# Fitting a minibinder to a Digenea MIR domain-containing protein

How do you cover a patch of valine, leucine and tyrosine when charged side chains and backbone polar groups sit right beside it? Burying the greasy part is usually favorable, but a polar group that loses its water needs a new partner. That is the problem posed by this site on a MIR domain-containing protein from Digenea.

The target sequence, possibly just one domain of the protein: MWSLFQLLVVVAIIAEKQVTCGSVFKLVHPDLGIRLHSHEVQYGSGSGQQSVTGVKDAIDGNSYWQVLERNGSPQCIRGRVIKCGQKVRLLHVSTRKFLHSHHFQSPLSGNYEVSAFGEDGVGDEGDDWQVLCDGPHWLRSSRIRLKHISTEGYLHVSGRQYNRPITGQYEISAISRSSGAAYWEASEGVYLKPTQTSAHQNDSGVHDEL

The starting minibinder, 73 residues long: MIVKTLAGEKYNVEFKNPRLEEIGRFMLKKYKKGDYDSIKKYIKKNKVSPAELLIIVEFAFEDDMDAYKELRK

All structures and binding outcomes here are computed predictions, and none comes from an experiment.

In the starting model, the binder's second strand pairs through its backbone with target Gly189, Tyr191 and Lys193, while its third helix lies across the adjoining surface. Each step makes one or more replacements in the incumbent, meaning the best binder so far, and is judged against it.

## The third helix

Step 1 is p.Ile55Trp, at a third-helix isoleucine that rests on target Val24, Tyr64 and Val190. The result is a large predicted loss. The variant cannot be placed on the target with confidence, so there are no new contacts to interpret. An indole is probably too bulky for the space that isoleucine fills.

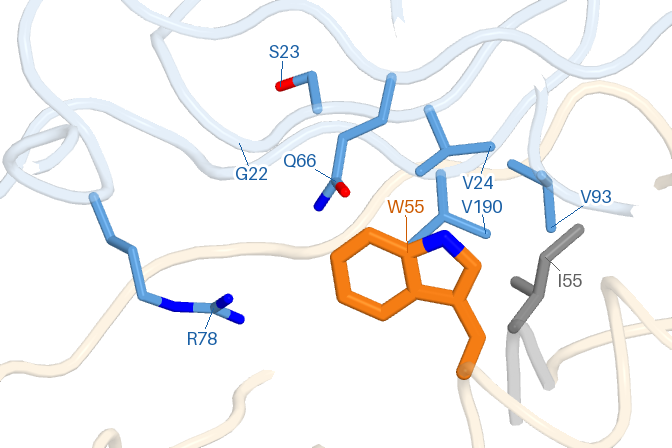
The p.Ile55Trp variant laid onto the earlier pose near target Val24, Tyr64's neighbor Gln66, and Val190, with the old side chain gray, the new one orange and target residues blue. The close-ups each come from a single predicted structure, whose polar contacts are dashed; some don't hold up in repeat predictions, and the text doesn't count them.

Step 2, p.Ala51Arg + p.Glu58Asp, stays on that helix. Binder Ala51 only grazes target Gly61, Tyr64, Val93 and Ser94, while binder Glu58 has a hydrogen bond to target Gln66 and a salt bridge to target Arg78. The pair comes out far behind in the prediction. The new arginine lies against target Gly61 and Ser94, hydrogen bonding to the glycine's backbone, and the aspartate keeps both of the glutamate's partners. These contacts do not explain the loss, and neither replacement can be blamed alone.

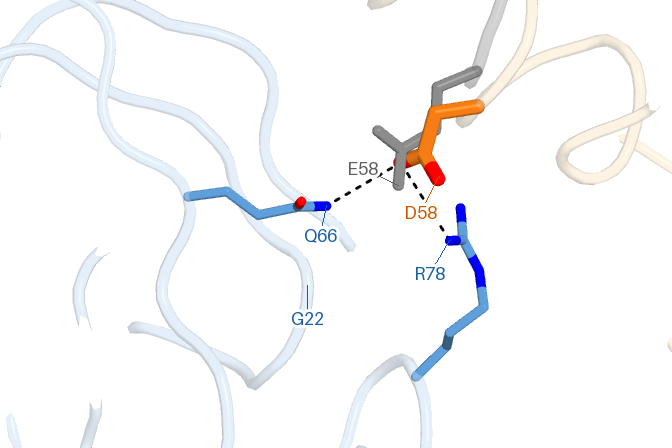
The p.Glu58Asp replacement with target Gly22, Gln66 and Arg78.

Step 3, p.Glu58His, changes only the glutamate that joins target Gln66 and Arg78. It is inferior by the score. Histidine hydrogen bonds to both, but the salt bridge is gone and binder Leu54 leaves target Val93. A mostly neutral ring is likely a poorer partner for arginine than a carboxylate is.

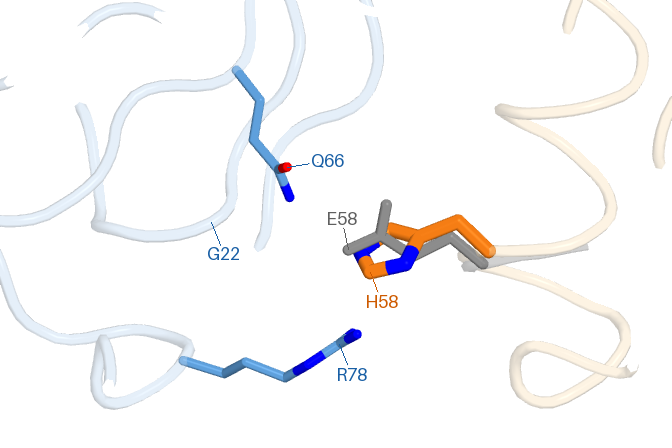
Target Gly22, Gln66 and Arg78 around p.Glu58His.

## Around target Tyr64 and Arg78

Step 4 is p.Asn17Ser, in the loop after the pairing strand. The asparagine hydrogen bonds to target Tyr64 and leans on target Glu188. This is a predicted gain, and Ser17 is carried forward. Serine only brushes target Tyr64, Glu188 and Gly189, but binder Leu20 now reaches that glycine. The smaller residue may let this region settle closer, which could be worth more than the hydrogen bond it gives up.

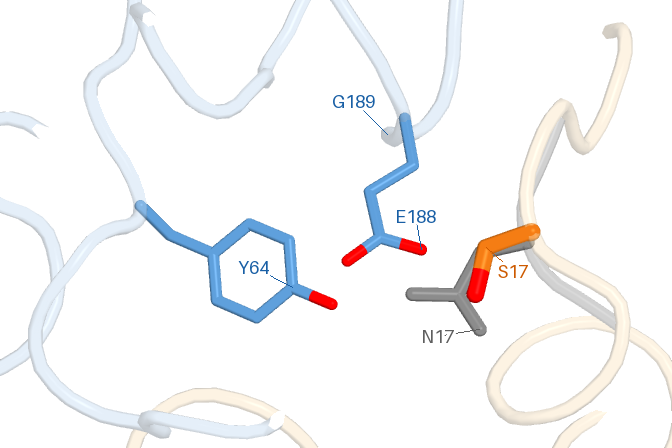
The p.Asn17Ser replacement beside target Tyr64, Glu188 and Gly189.

In step 5, p.Glu58Leu replaces the helix glutamate, which hydrogen bonds to target Gln66 and both lies against and pairs with target Arg78. The change is predicted to diminish binding. Leucine hardly reaches either residue, and although binder Asp63 picks up a salt bridge to the arginine, that apparently does not compensate. Together with the histidine result, this suggests that position 58 benefits from a negative charge.

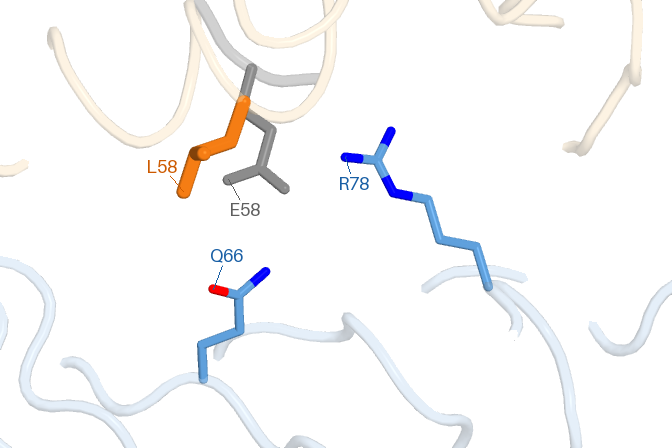
The p.Glu58Leu replacement with target Gln66 and Arg78.

Step 6, p.Leu20Arg, alters a first-helix leucine seated against target Tyr64 and Gly189. The variant is far inferior by the score. The binder adopts a different pose, in which the arginine finds no lasting partner. A long, charged side chain probably cannot supply the nonpolar cover that leucine gives the tyrosine ring.

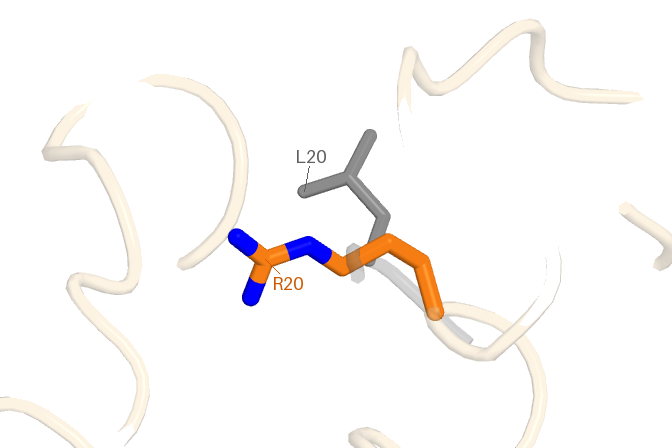
The p.Leu20Arg replacement, with the old binder laid onto the new pose and no target residue near enough to draw.

## The paired strand

Step 7 is p.Asn12Asp + p.Glu14Ala. Binder Asn12 and Glu14 form backbone hydrogen bonds with target Lys193 and Tyr191 respectively, and both touch the lysine. The glutamate also sits near the like charge of target Glu16. The prediction is essentially unchanged, so the incumbent stays.

The aspartate adds a salt bridge to target Lys193, and the alanine removes the repulsion. Binder Lys16 pairs with target Glu16, and binder Val13 meets target Val190 and Leu192. Why so little return? The backbone bonds survive, and they may matter more here than charge pairs that must compete with water.

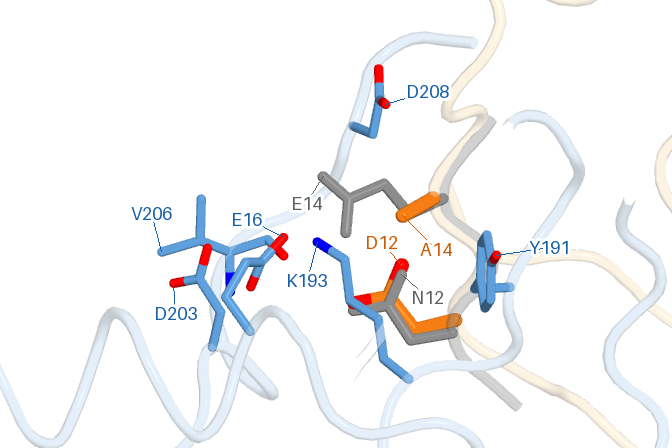
The p.Asn12Asp + p.Glu14Ala pair near target Glu16, Tyr191 and Lys193.

## Both ends of the third helix

Step 8, p.Ala51Phe, puts a ring where alanine lightly touches target Gly61, Tyr64, Val93 and Ser94. A large predicted loss follows. Phenylalanine contacts target Gly61, Asn62 and Ser94, but binder Leu20 loses target Gly189 and binder Lys16 stops resting on target Arg140. The ring may wedge the surfaces apart. Bulk here could also have contributed to the loss with arginine in step 2.

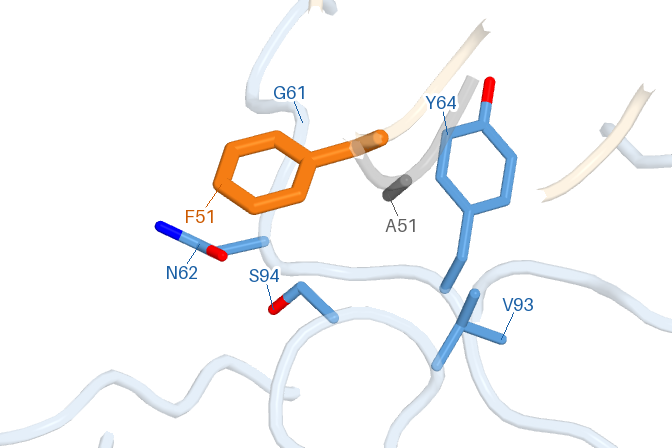
The p.Ala51Phe replacement among target Gly61, Asn62, Tyr64, Val93 and Ser94.

Step 9 is p.Pro50Lys, one position earlier, where proline has no persistent target contact. It comes out ahead in the prediction, and Lys50 joins Ser17 in the incumbent. The lysine hydrogen bonds to the backbone of target Ser94, while binder Lys16 loses its packing against target Arg140. The benefit could come from the new bond, from lifting proline's backbone constraint, or from both.

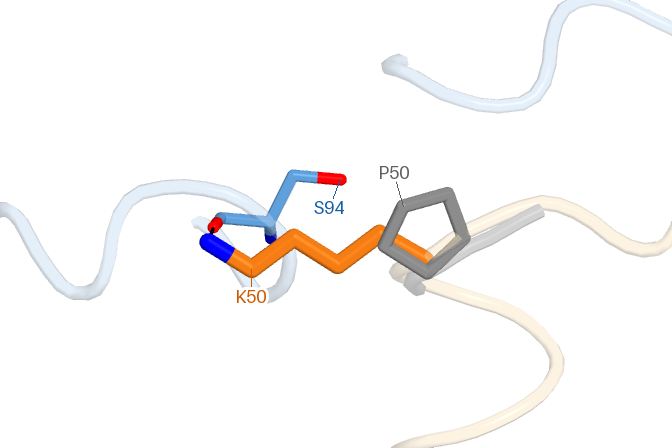
The p.Pro50Lys replacement next to target Ser94.

Step 10 combines p.Glu9Gln + p.Phe59Ile. Binder Glu9, on the strand, has no regular partner at this stage, whereas Phe59, on the helix, covers target Val24, Val190 and Leu192. The combination is predicted to diminish binding sharply. Isoleucine keeps the two valines and gains a backbone hydrogen bond with target Arg78, but it misses the leucine and the pose shifts. The glutamine remains unengaged. Loss of the broad aromatic side chain is a plausible cause, though no variant isolates it.

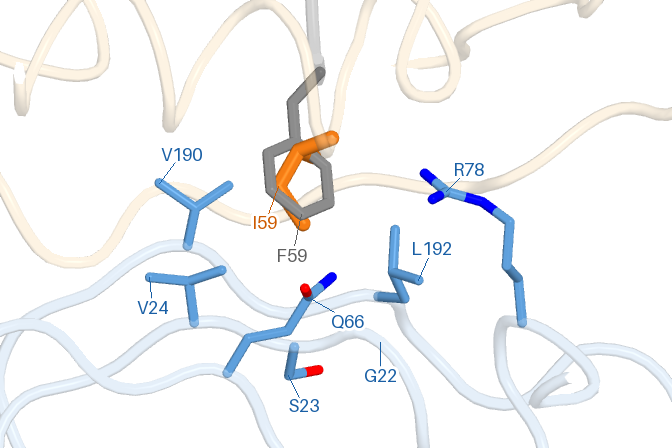
The p.Phe59Ile replacement with target Val24, Arg78, Val190 and Leu192.

## The periphery

Step 11 is p.Lys10Ile + p.Gly34Lys, at a strand position and a loop position that both lack sustained target contact. The variant comes out about level and is not kept. Neither new side chain engages the target, which fits the lack of effect.

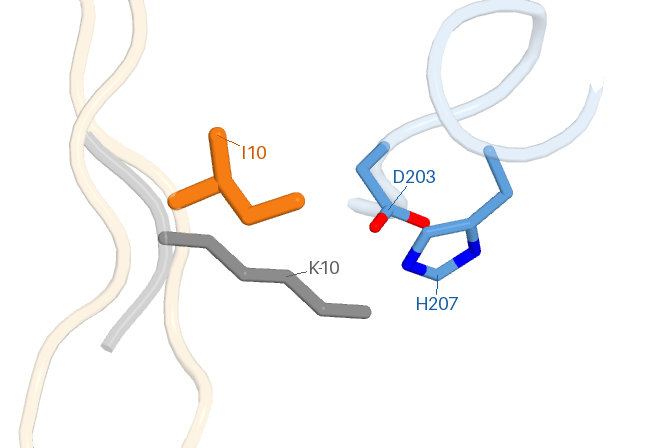
The p.Lys10Ile half of the pair, with target Asp203 and His207.

Step 12 applies p.Lys10Ile alone to the same unengaged lysine. By the score it is roughly a tie, and the incumbent stands. Isoleucine just skims target Thr195, probably burying too little surface to matter.

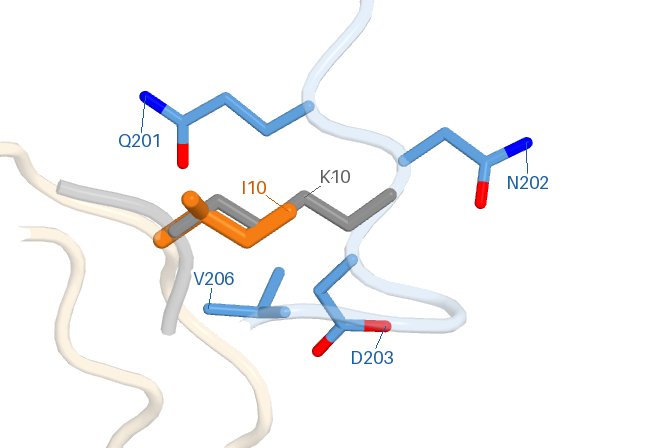
The single p.Lys10Ile replacement with target Gln201, Asn202, Asp203 and Val206.

Step 13, p.Glu21Thr + p.Glu62Gly, removes one acid from the first helix and another from the loop after the third. Neither has a stable contact with the target. The pair is predicted to boost binding, and both replacements are carried forward.

The new residues make no lasting contacts either. Elsewhere, binder Asp63 forms a salt bridge with target Arg78, binder Ser17 hydrogen bonds to target Glu188, and target Arg140 trades a salt bridge with binder Glu14 for packing against binder Lys16. Glycine might free the loop to present its aspartate, or the reduced negative charge might help, but the credit cannot be divided.

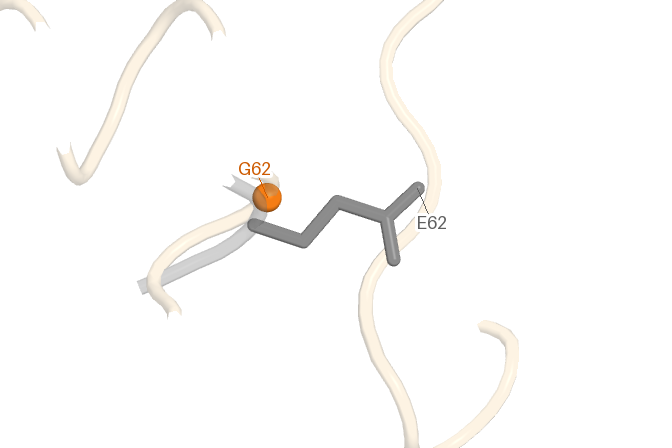
The p.Glu62Gly replacement, with no target residue close enough to show.

## Strand, loop and helix positions around the rim

Step 14 is p.Glu14Val + p.Ala51Leu. The strand glutamate shares a backbone bond with target Tyr191, touches target Lys193 and lies near target Glu16. The helix alanine now sits against target Tyr64 and Val93. The outcome is a predicted loss.

Valine preserves the strand pairing. Leucine adds contact with target Ser94, but binder Lys50 loses its bond to that serine and binder Leu54 comes off target Val93. Crowding at position 51 would fit the arginine and phenylalanine variants too, although a cost from the valine cannot be excluded.

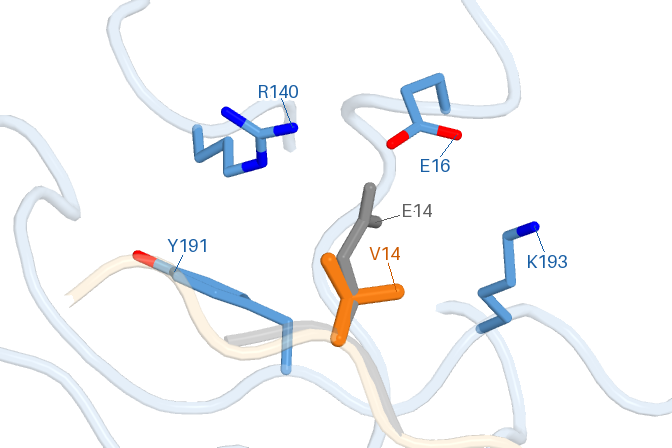
The p.Glu14Val replacement with target Glu16, Arg140, Tyr191 and Lys193.

Step 15, p.Ser17Pro + p.Asp63Pro, changes the loop serine bonded to target Glu188 and the loop aspartate paired with target Arg78. It falls far behind in the prediction. Neither proline holds on to the target, and a salt bridge that binder Glu9 by now makes to target Arg78 also disappears. Lost polar contacts and stiffened loops are both reasonable explanations, at either position.

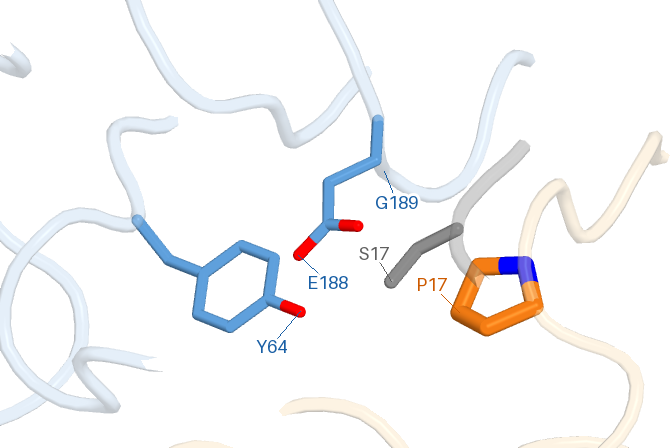
The p.Ser17Pro replacement near target Tyr64, Glu188 and Gly189.

In step 16, p.Lys50His replaces the helix lysine that bonds to the backbone of target Ser94. Predicted binding hardly moves, and lysine stays. Histidine makes the same kind of bond, and binder Ala51 gains contact with the serine. A full positive charge therefore seems unnecessary here.

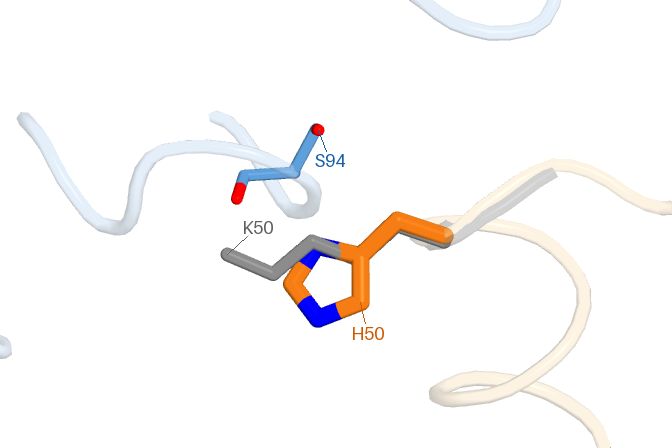
Target Ser94 beside p.Lys50His.

Step 17, p.Glu9Asp, shortens the strand acid that pairs with target Arg78. There is no clear predicted gain or loss, so glutamate remains. The aspartate no longer holds the salt bridge, which suggests that this pairing adds little, perhaps because binder Glu58 and Asp63 already serve the same arginine.

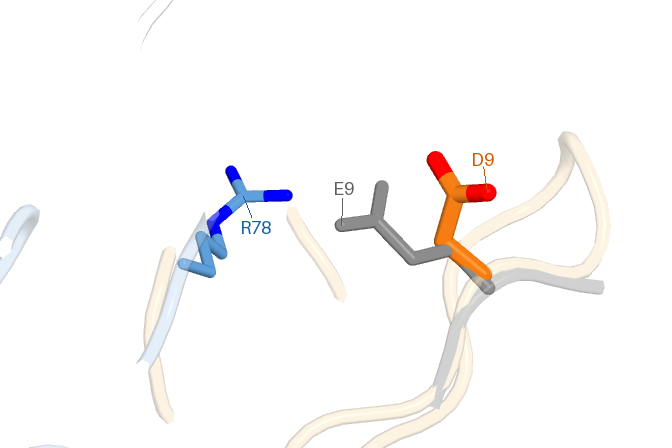
The p.Glu9Asp replacement with target Arg78.

Step 18 is p.Phe61Leu, at a residue in the loop after the third helix with no consistent target contact. It is about even by the score and is not adopted. Leucine also stays clear of the target. Binder Ser17 loses its hydrogen bond to target Glu188, hinting that this bond is dispensable.

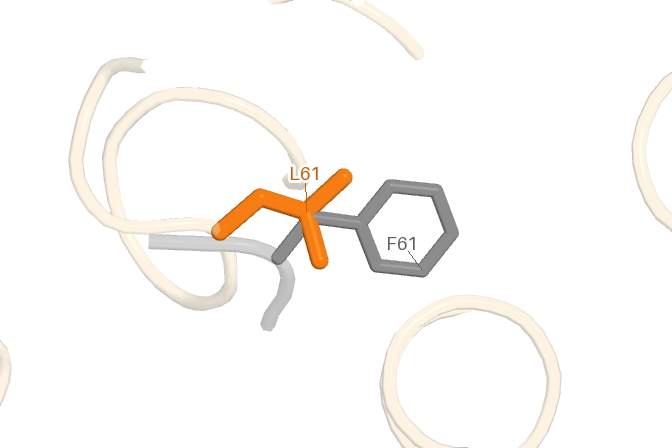
The p.Phe61Leu replacement, with no target residue within drawing range.

## The whole interface

The best design is the incumbent from step 13, carrying p.Asn17Ser + p.Glu21Thr + p.Pro50Lys + p.Glu62Gly. It comes out far ahead of the start in the prediction, and its interface is modelled with confidence.

Its sequence: MIVKTLAGEKYNVEFKSPRLTEIGRFMLKKYKKGDYDSIKKYIKKNKVSKAELLIIVEFAFGDDMDAYKELRK

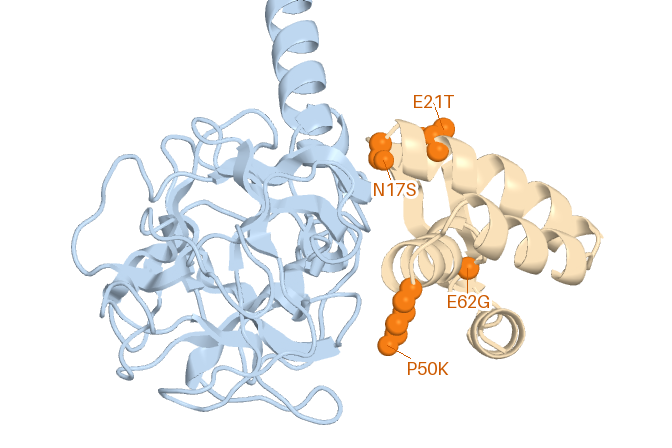
The final complex, with the target pale blue, the binder pale orange and the side chains that differ from the start as orange spheres.

The predictions favor a paired strand beside a closely fitted nonpolar core. Binder residues 12, 14 and 16 supply backbone bonds to target Lys193, Tyr191 and Gly189. Binder Tyr11, Phe15, Leu20, Leu54, Ile55 and Phe59 cover the patch formed by target Val24, Tyr64, Val93, Val190 and Leu192. Single replacements support leucine at 20, isoleucine at 55 and a small residue at 51, while the case for phenylalanine at 59 rests on a double replacement.

Around that core, the predictions favor glutamate at 58 facing target Gln66 and Arg78, serine over asparagine at 17, and a hydrogen bond donor such as lysine or histidine at 50. Thr21 and Gly62 are favored as a pair. They argue against extra bulk at 51 or 55, arginine at 20, a neutral residue at 58, and prolines at 17 and 63 together. An added contact is not enough reason to keep a replacement, since several variants gain contacts and still come out level or behind.